Editing a minibinder against ribonuclease VapC

The target, bacterial ribonuclease VapC: MIVLDTNVVSEAMKPEPDAAVRTWLNEQMSVTLYLSSVTLSELLFGIAVLPTSKRKDMLARTLDGLLDLFNERVLPFNTDAARHYAELAVKARNSGRGFPTPDGYIAAIAASRGYIVASRDTSAYESSGVQVINPWQYSKQT

The starting binder, 82 residues long: MKLKDMTVQELADLLIKKVKENGDYSDDPSYRLLFLYLRLASSKSGEEFLKNKDSYEKLKKILIDFIEDYDEDIKKKKKKKK

Backbone model:
């Protein structure tokens, strides 16, 4: 099970995303991909700041459709995630590396479920001990 | 071909082609979110989702609305030019 970091979501929003990322996304099963509530809050904020318009209404309907597709696969930052956050933050501190937000919250959510993270920037996840893959380095095997 | 007669895949391909011809829309938040939705819906992860008739028809209507909005906006821009 794989939690999408914000940079993977942002890349998938381009009309022509990186070819490796596009190929990787196309090959994932629906039950494999998860969003964090952190990412959802960023999407909701992007809608909320817009003035009332036909285009804002189209955007809101589009987000509703996207959430239907993910269904129950939007993960909360809950008490278990909070406990994991503390453990991961200590590991990152002891390795001499930062534990930047929002990466730290996404890492904690993934760790609380035993899920891996898909991200372009792997160093923060690796230093905290969360398993991470980089879709930009994906190559489809025959 | 009329938009209502096109499949979701045909409508998606048409909209992406139009947006690539005019990069100004590639940064628009509504178009960006639509591209995310389309990409996931047209993948292996989306196959089961689009078998649901209500989900299919909702996405189709969204795509038609975006194409019509794009075409209206382009007409306004052409009238503004001398």
């Amino acid at each position: 099970m794989i939690v999408l970091d914000t940079n993977v979501v942002s890349e998938a929003m381009k009309p022509e995303p990186d070819a490796a990322v596009r190929t990787w996304l196309n090959e994932q099963m629906s039950v494999t991909l998860y969003l964090s509530s952190v990412t959802l809050s960023e999407l909701l904020f992007g809608i909320a700041v817009l003035p009332t318009s036909k285009r804002k209404d189209m955007l809101a309907r589009t987000l509703d459709g996207l959430l239907d597709l993910f269904n129950e696969r939007v993960l909360p930052f809950n008490t278990d995630a909070a406990r994991h956050y503390a453990e991961l933050a200590v590991k990152a501190r002891n390795s001499g590396r930062g534990f930047p937000t929002p990466d730290g919250y996404i890492a904690a959510i993934a760790a609380s479920r035993g899920y891996i993270v898909a991200s372009r920037d792997t160093s923060a996840y690796e230093s905290s001990g969360v398993q991470v893959i980089n879709p930009w380095q994906y190559s489809k095997q025959t | 071909m009329k938009l209502k007669d096109m499949t979701v895949q045909e409508l998606a391909d048409l909209l992406i082609k139009k947006v690539k011809e005019n990069g100004d829309y590639s940064d628009d938040p509504s178009y960006r979110l639509l591209f995310l939705y389309l990409r996931l819906a047209s993948s292996k992860s989306g196959e089961e989702f689009l078998k649901n008739k209500d989900s299919y028809e909702k996405l189709k209507k969204i795509l038609i609305d975006f194409i019509e909005d794009y075409d209206e906006d382009i007409k306004k821009k052409k009238k503004k030019k001398k």

The binder's second helix lies across a largely hydrophobic site that includes target Met13, Leu43, Leu59, Thr62, Leu66, Leu69 and Phe70. Around it are the target's Lys14 to Pro17 loop, its Asn26 to Ser30 stretch, and its charged Arg55, Arg61 and Asp68.

All structures and binding effects here are computed, not measured. Each trial edits the running best, initially the starting binder, and is compared with it. Only improvements are carried forward. Residues belong to the binder unless assigned to the target.

1. What is the binding consequence of K20L/R39K? Predicted binding is essentially unaltered. Leu20 trades a salt bridge to target Glu16 for nonpolar contact with target Pro15 and Glu16. Arg39 hydrogen-bonds to the target backbone at Ala12, Lys14 and Pro15, whereas Lys39 keeps only the bond to target Lys14. The lost polar links appear dispensable or compensated.

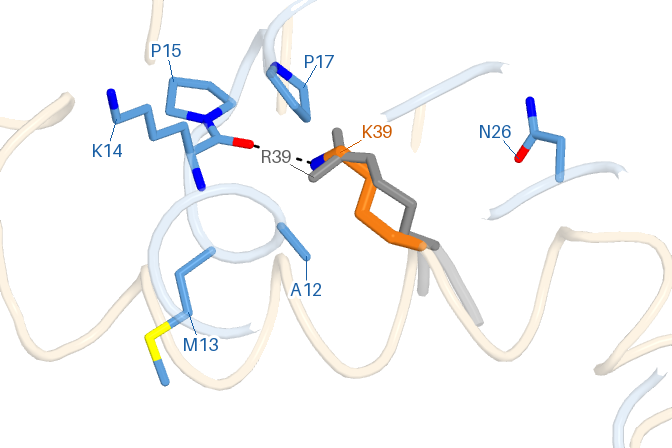
R39K beside target Ala12, Lys14 and Pro15, with the old side chain gray, the new one orange and target residues blue. Only one of the repeated predictions is pictured each time, with dashes for its possible hydrogen bonds; only those that persist from model to model count as bonds in the text.

2. Should Y37N/F49Y be considered a gain-of-binding variant? No, it is predicted to lose heavily. Tyr37 covers target Thr62, Gly65, Leu66 and Leu69, while the small, polar Asn37 only touches target Leu66 and bonds to the target backbone at Thr62. Tyr49 keeps its predecessor's contacts, so lost coverage at position 37 is the likelier cause.

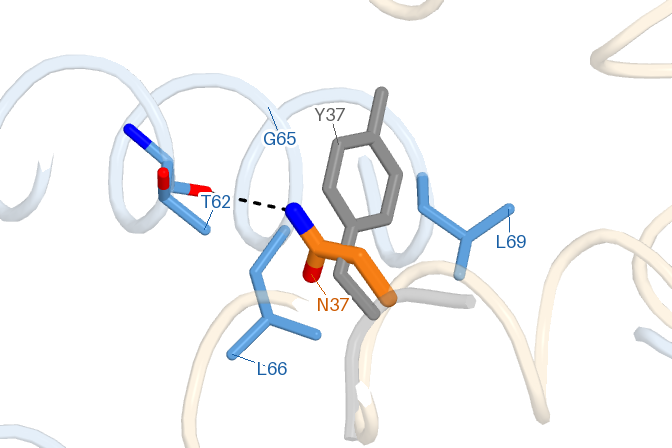
Y37N with target Thr62, Gly65, Leu66 and Leu69.

3. Does S30T strengthen or weaken the complex? It strengthens the modelled complex and becomes the running best. Thr30 adds a methyl group in the second helix, staying against target Arg55 but leaving target Leu59. Asp28 also loses its salt bridge to target Arg55. These contacts do not explain the gain.

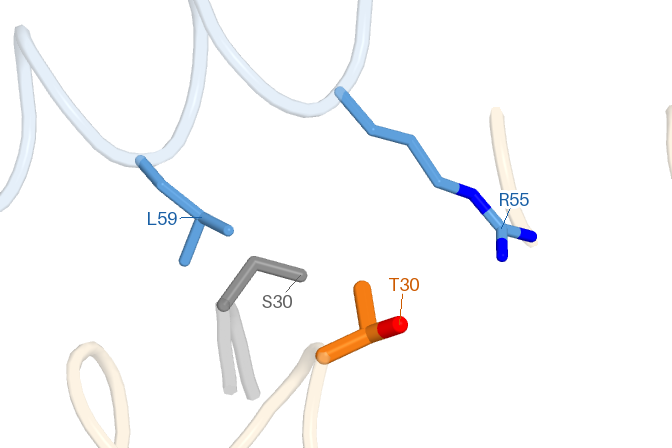
S30T near target Arg55 and Leu59.

4. Is F66L likely to make the binder stickier? No, it is predicted to be far less sticky. In the fourth helix, Phe66 rests against target Met58 and Leu59, and leucine reaches only the methionine. A flat ring may suit this surface better than a branched chain.

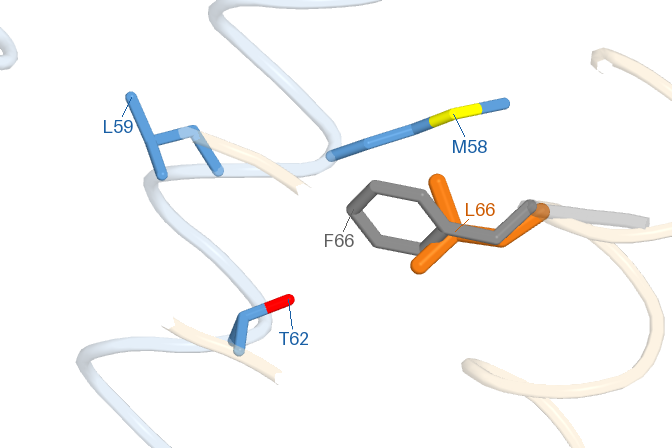
F66L with target Met58, Leu59 and Thr62.

5. What does Y37F/F49Y mean for binding? Computed binding stays about level. Phe37 retains the tyrosine's contacts, and Tyr49 still meets target Asp68 and Leu69. This suggests that position 37 needs its ring more than its hydroxyl, and points to Y37N as the trouble in trial 2.

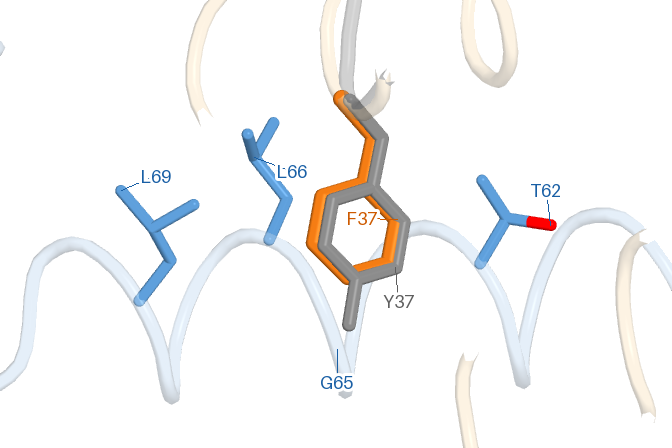
Y37F beside target Thr62, Gly65, Leu66 and Leu69.

6. Does L34M/Y37F count as a gain of binding? No, predicted binding falls. Met34 touches target Thr62 as Leu34 does, and Phe37 again keeps its neighbours. Since Y37F is tolerated in trial 5, suspicion falls on the more flexible methionine, though its contacts show no cause.

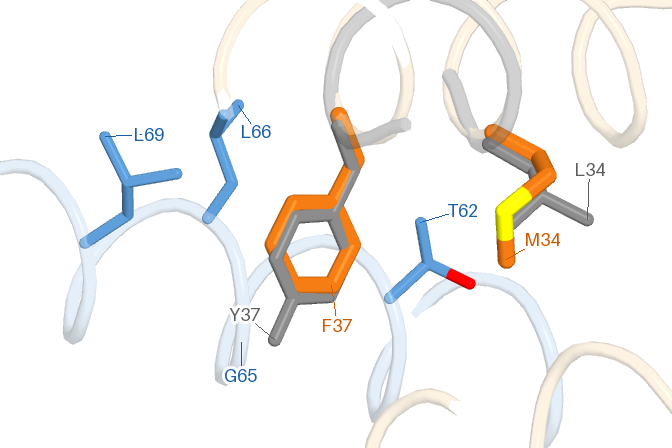
L34M/Y37F with target Thr62, Leu66 and Leu69.

7. Does L36A/F49N/D69E tighten or loosen the complex? It loosens the modelled complex greatly. Leu36 fits among target Val9, Met13 and Leu66, and alanine keeps only the methionine of these while meeting target Ala12. Asn49 loses target Asp68, and Glu69 adds a salt bridge to target Lys54. Lost hydrophobic bulk plausibly dominates, but no edit is isolated.

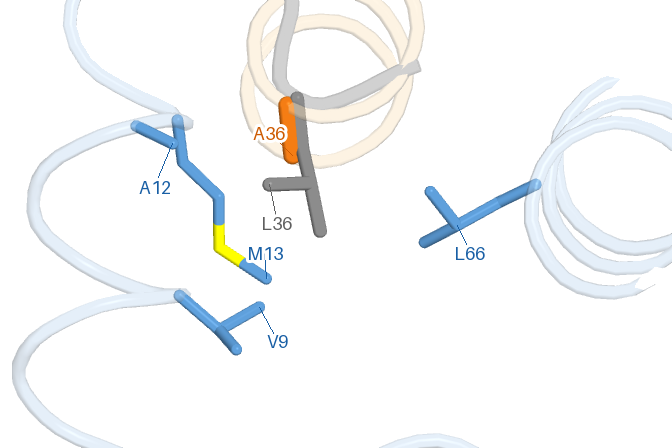
L36A among target Val9, Ala12, Met13 and Leu66.

8. Is R32V likely to give a stickier binder? No, a much less sticky one is expected. Both Arg32 and Val32 touch target Met13, so the contacts hardly account for the drop. Valine's short reach or poor fit to a helix may matter.

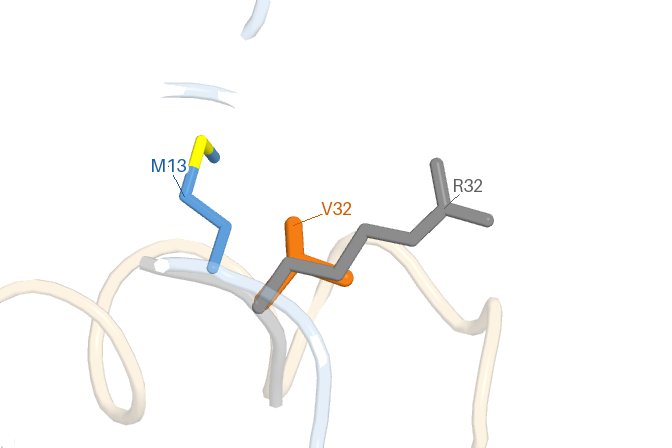
R32V next to target Met13.

9. How does F35I affect binding? It reduces predicted binding. Phe35 lies against target Met13 and Pro15, while Ile35 meets target Met13 and Lys14. Aromatic rings often stack well on proline, and losing that pairing may be the cost.

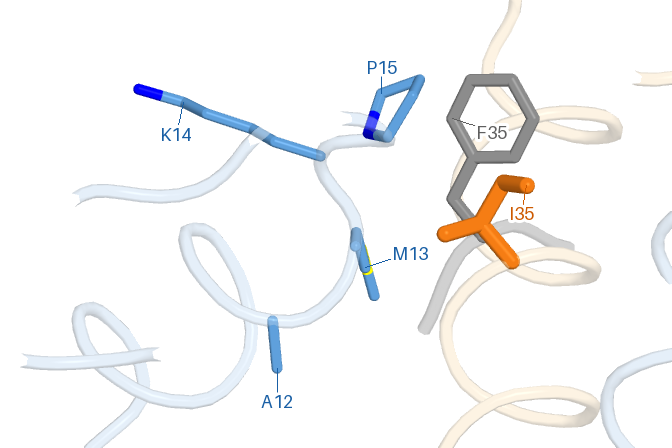
F35I with target Met13, Lys14 and Pro15.

10. Is K20F/L36V a gain-of-binding variant? No, the computed loss is large. Phe20 gives up the salt bridge to target Glu16 and only grazes it. The shorter Val36 contacts target Ala12 in place of target Val9. Because trial 1 tolerates losing that bridge, shortening Leu36 is the stronger suspect.

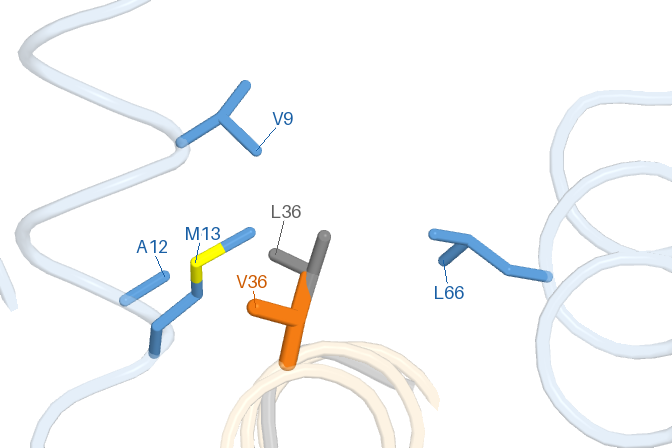
L36V among target Val9, Ala12, Met13 and Leu66.

11. Does D28N strengthen or weaken the complex? It is predicted to do neither. Neither aspartate nor asparagine holds a steady target contact from this loop position, which may be why removing the charge matters little.

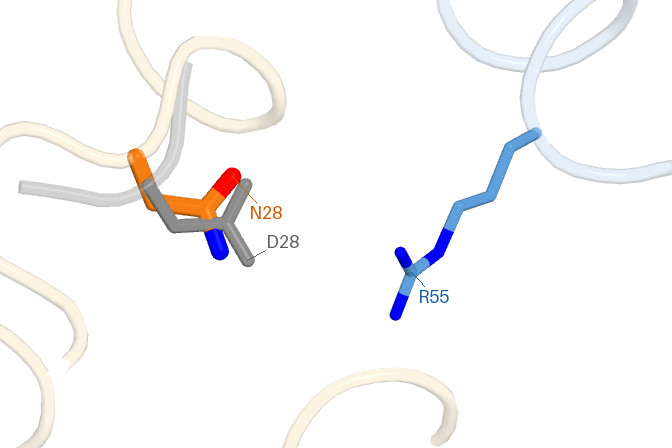
D28N shown with target Arg55.

12. Is F66Y likely to make the binder stickier? No, expected stickiness is about unchanged. Tyr66 stays on target Met58 and exchanges contact with target Leu59 for a hydrogen bond to target Thr62. Set beside F66L, this suggests that the ring is what counts.

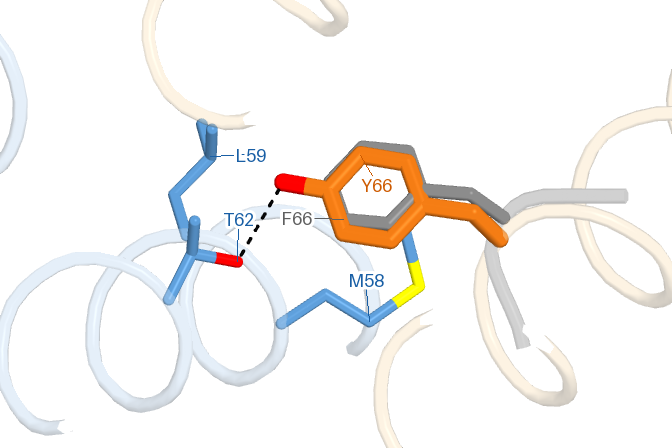
F66Y beside target Met58, Leu59 and Thr62.

13. What is the binding consequence of K20I/S43G/F66H? Predicted binding is much the same. Ile20 touches target Glu16 without a salt bridge, and Gly43 nearly loses target Asn26. His66 contacts only target Met58, as leucine does in trial 4, again suggesting that ring shape matters more than reaching target Leu59.

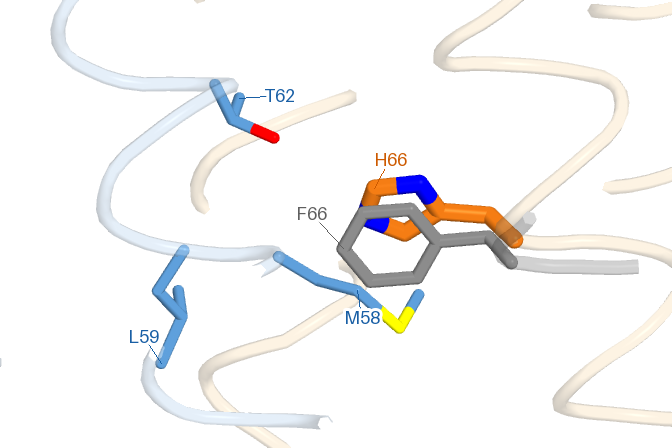
F66H with target Met58, Leu59 and Thr62.

14. Should K20I/L33F/L40F be considered a gain of binding? No, modelled binding drops sharply. Ile20 again lacks the salt bridge. Phe33 leaves target Thr62 and Leu63 for target Met13, Ile47 and Leu59, while Phe40 adds target Leu4, Leu25 and Leu33. The rings reach further but may be too bulky for the helix to seat well.

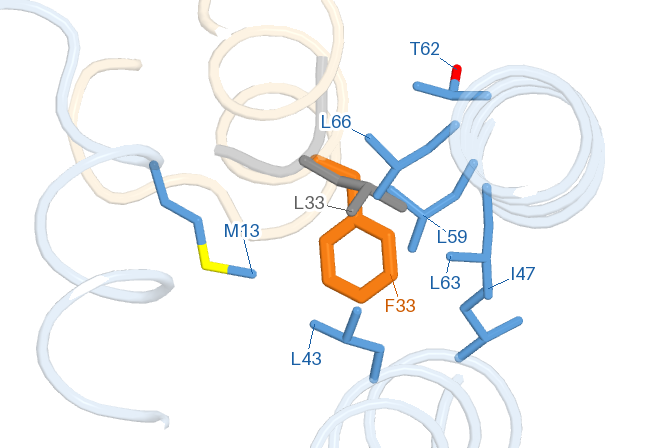
L33F among target Met13, Leu43, Ile47, Leu59 and Leu63.

15. Does R32K/R39A/F49L make the complex stronger or weaker? Far weaker, by prediction. Lys32 still touches target Met13, but Ala39 has no side chain able to bond to the target backbone around Ala12, and Leu49 keeps target Leu69 while losing target Asp68. Any of these edits could contribute.

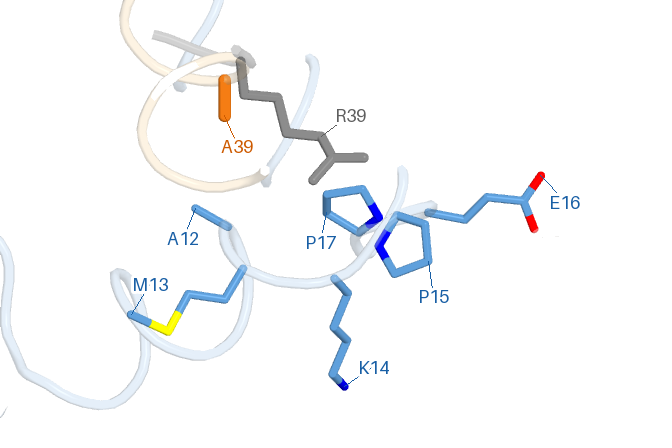
R39A beside target Ala12, Lys14, Pro15 and Pro17.

16. Is S45M/K58R likely to give a stickier binder? Yes, it is predicted to be stickier, and both edits join S30T in the running best. In the third helix, Met45 reaches hydrophobic target Leu33 and Phe70, which serine does not. Arg58 forms a salt bridge with target Asp68, which lysine merely brushes. Either or both may help.

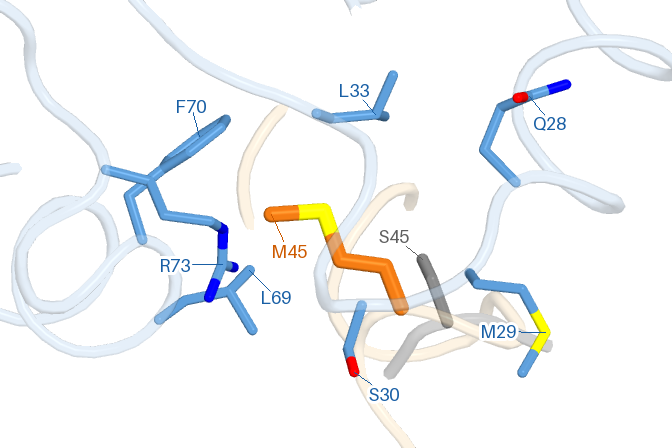
S45M with target Gln28, Ser30, Leu33 and Phe70.

17. What does T30A/F35N/R39T do to binding? Computed binding is reduced. Ala30 touches target Leu59 as well as target Arg55. Asn35 bonds to the target backbone at Met13 but loses target Pro15, echoing F35I. Thr39 keeps the bond to target Ala12 and loses target Lys14 and Pro17. The missing ring is a plausible, unisolated cause.

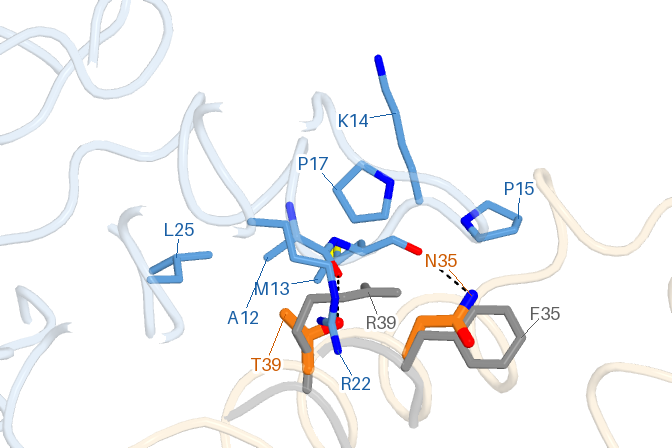
F35N/R39T near target Ala12, Met13, Lys14 and Pro15.

18. Is R39T/S43G/D69Y a gain-of-binding variant? Yes, it gains predicted binding, and all three edits enter the running best. Thr39 holds the target backbone at Ala12. Gly43 largely releases target Asn26, which now hydrogen-bonds to Ser42. Tyr69 gives up a salt bridge to target Arg55 but lies against target Arg55 and Met58, whose long side chains may suit a ring. The credit cannot be divided.

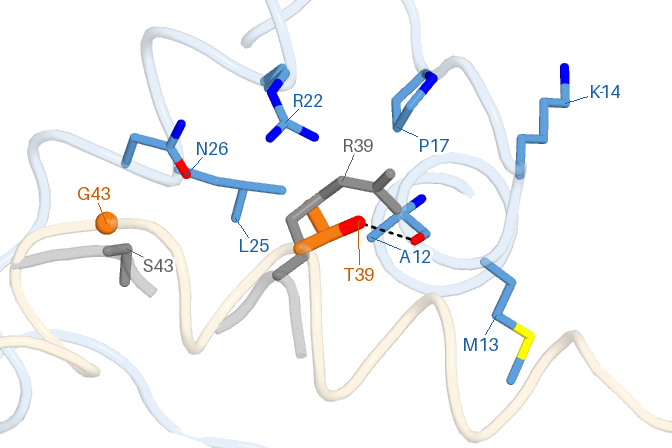
R39T/S43G with target Ala12, Lys14 and Asn26.

19. Does L34F/L40I strengthen or weaken the complex? It weakens the modelled complex severely. Phe34 still meets target Thr62, and Ile40 adds target Leu69 to target Leu25 and Phe70. These contacts leave the loss unexplained, though extra bulk or altered branching may disturb the helix.

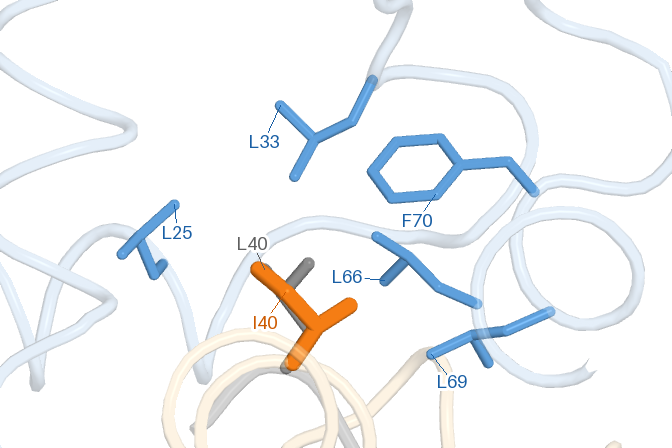
L40I among target Leu25, Leu69 and Phe70.

The overall best design carries S30T/R39T/S43G/S45M/K58R/D69Y. It is predicted to bind far better than the start, with a confidently modelled interface.

Its sequence: MKLKDMTVQELADLLIKKVKENGDYSDDPTYRLLFLYLTLASGKMGEEFLKNKDSYERLKKILIDFIEYYDEDIKKKKKKKK

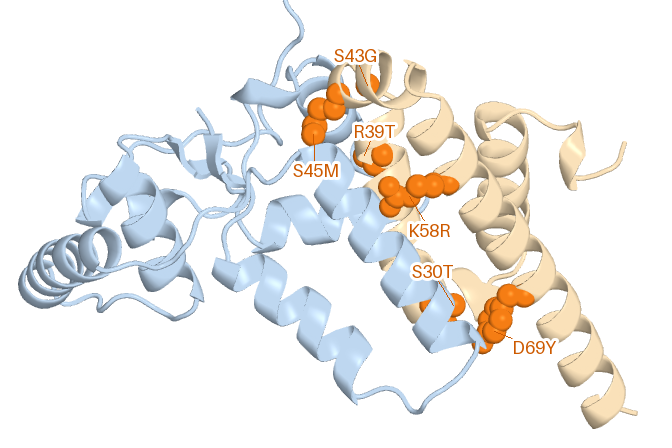
The whole final complex, with the target pale blue, the binder pale orange and side chains that differ from the start as orange spheres.

Against VapC, the predictions favor a closely fitted hydrophobic face on the binder's second helix. That means leucines at 33, 34, 36 and 40, Phe35 against target Met13 and Pro15, and tyrosine or phenylalanine at 37 over target Leu66 and Leu69. They also favor Thr30, Arg32, and aromatic rings at 49, beside target Asp68 and Leu69, and at 66, on target Met58.

Around that face, they favor Met45 near target Phe70 together with Arg58 opposite target Asp68, and Thr39 together with Gly43 and Tyr69, each supported only as a set. The charges at 20 and 28 appear optional.

The predictions disfavor valine at 32 and non-aromatic replacements at 35 and 66. Combined edits also argue against removing the rings at 37 or 49, shrinking Leu36, or enlarging or reshaping the other interface leucines, even when doing so adds contacts.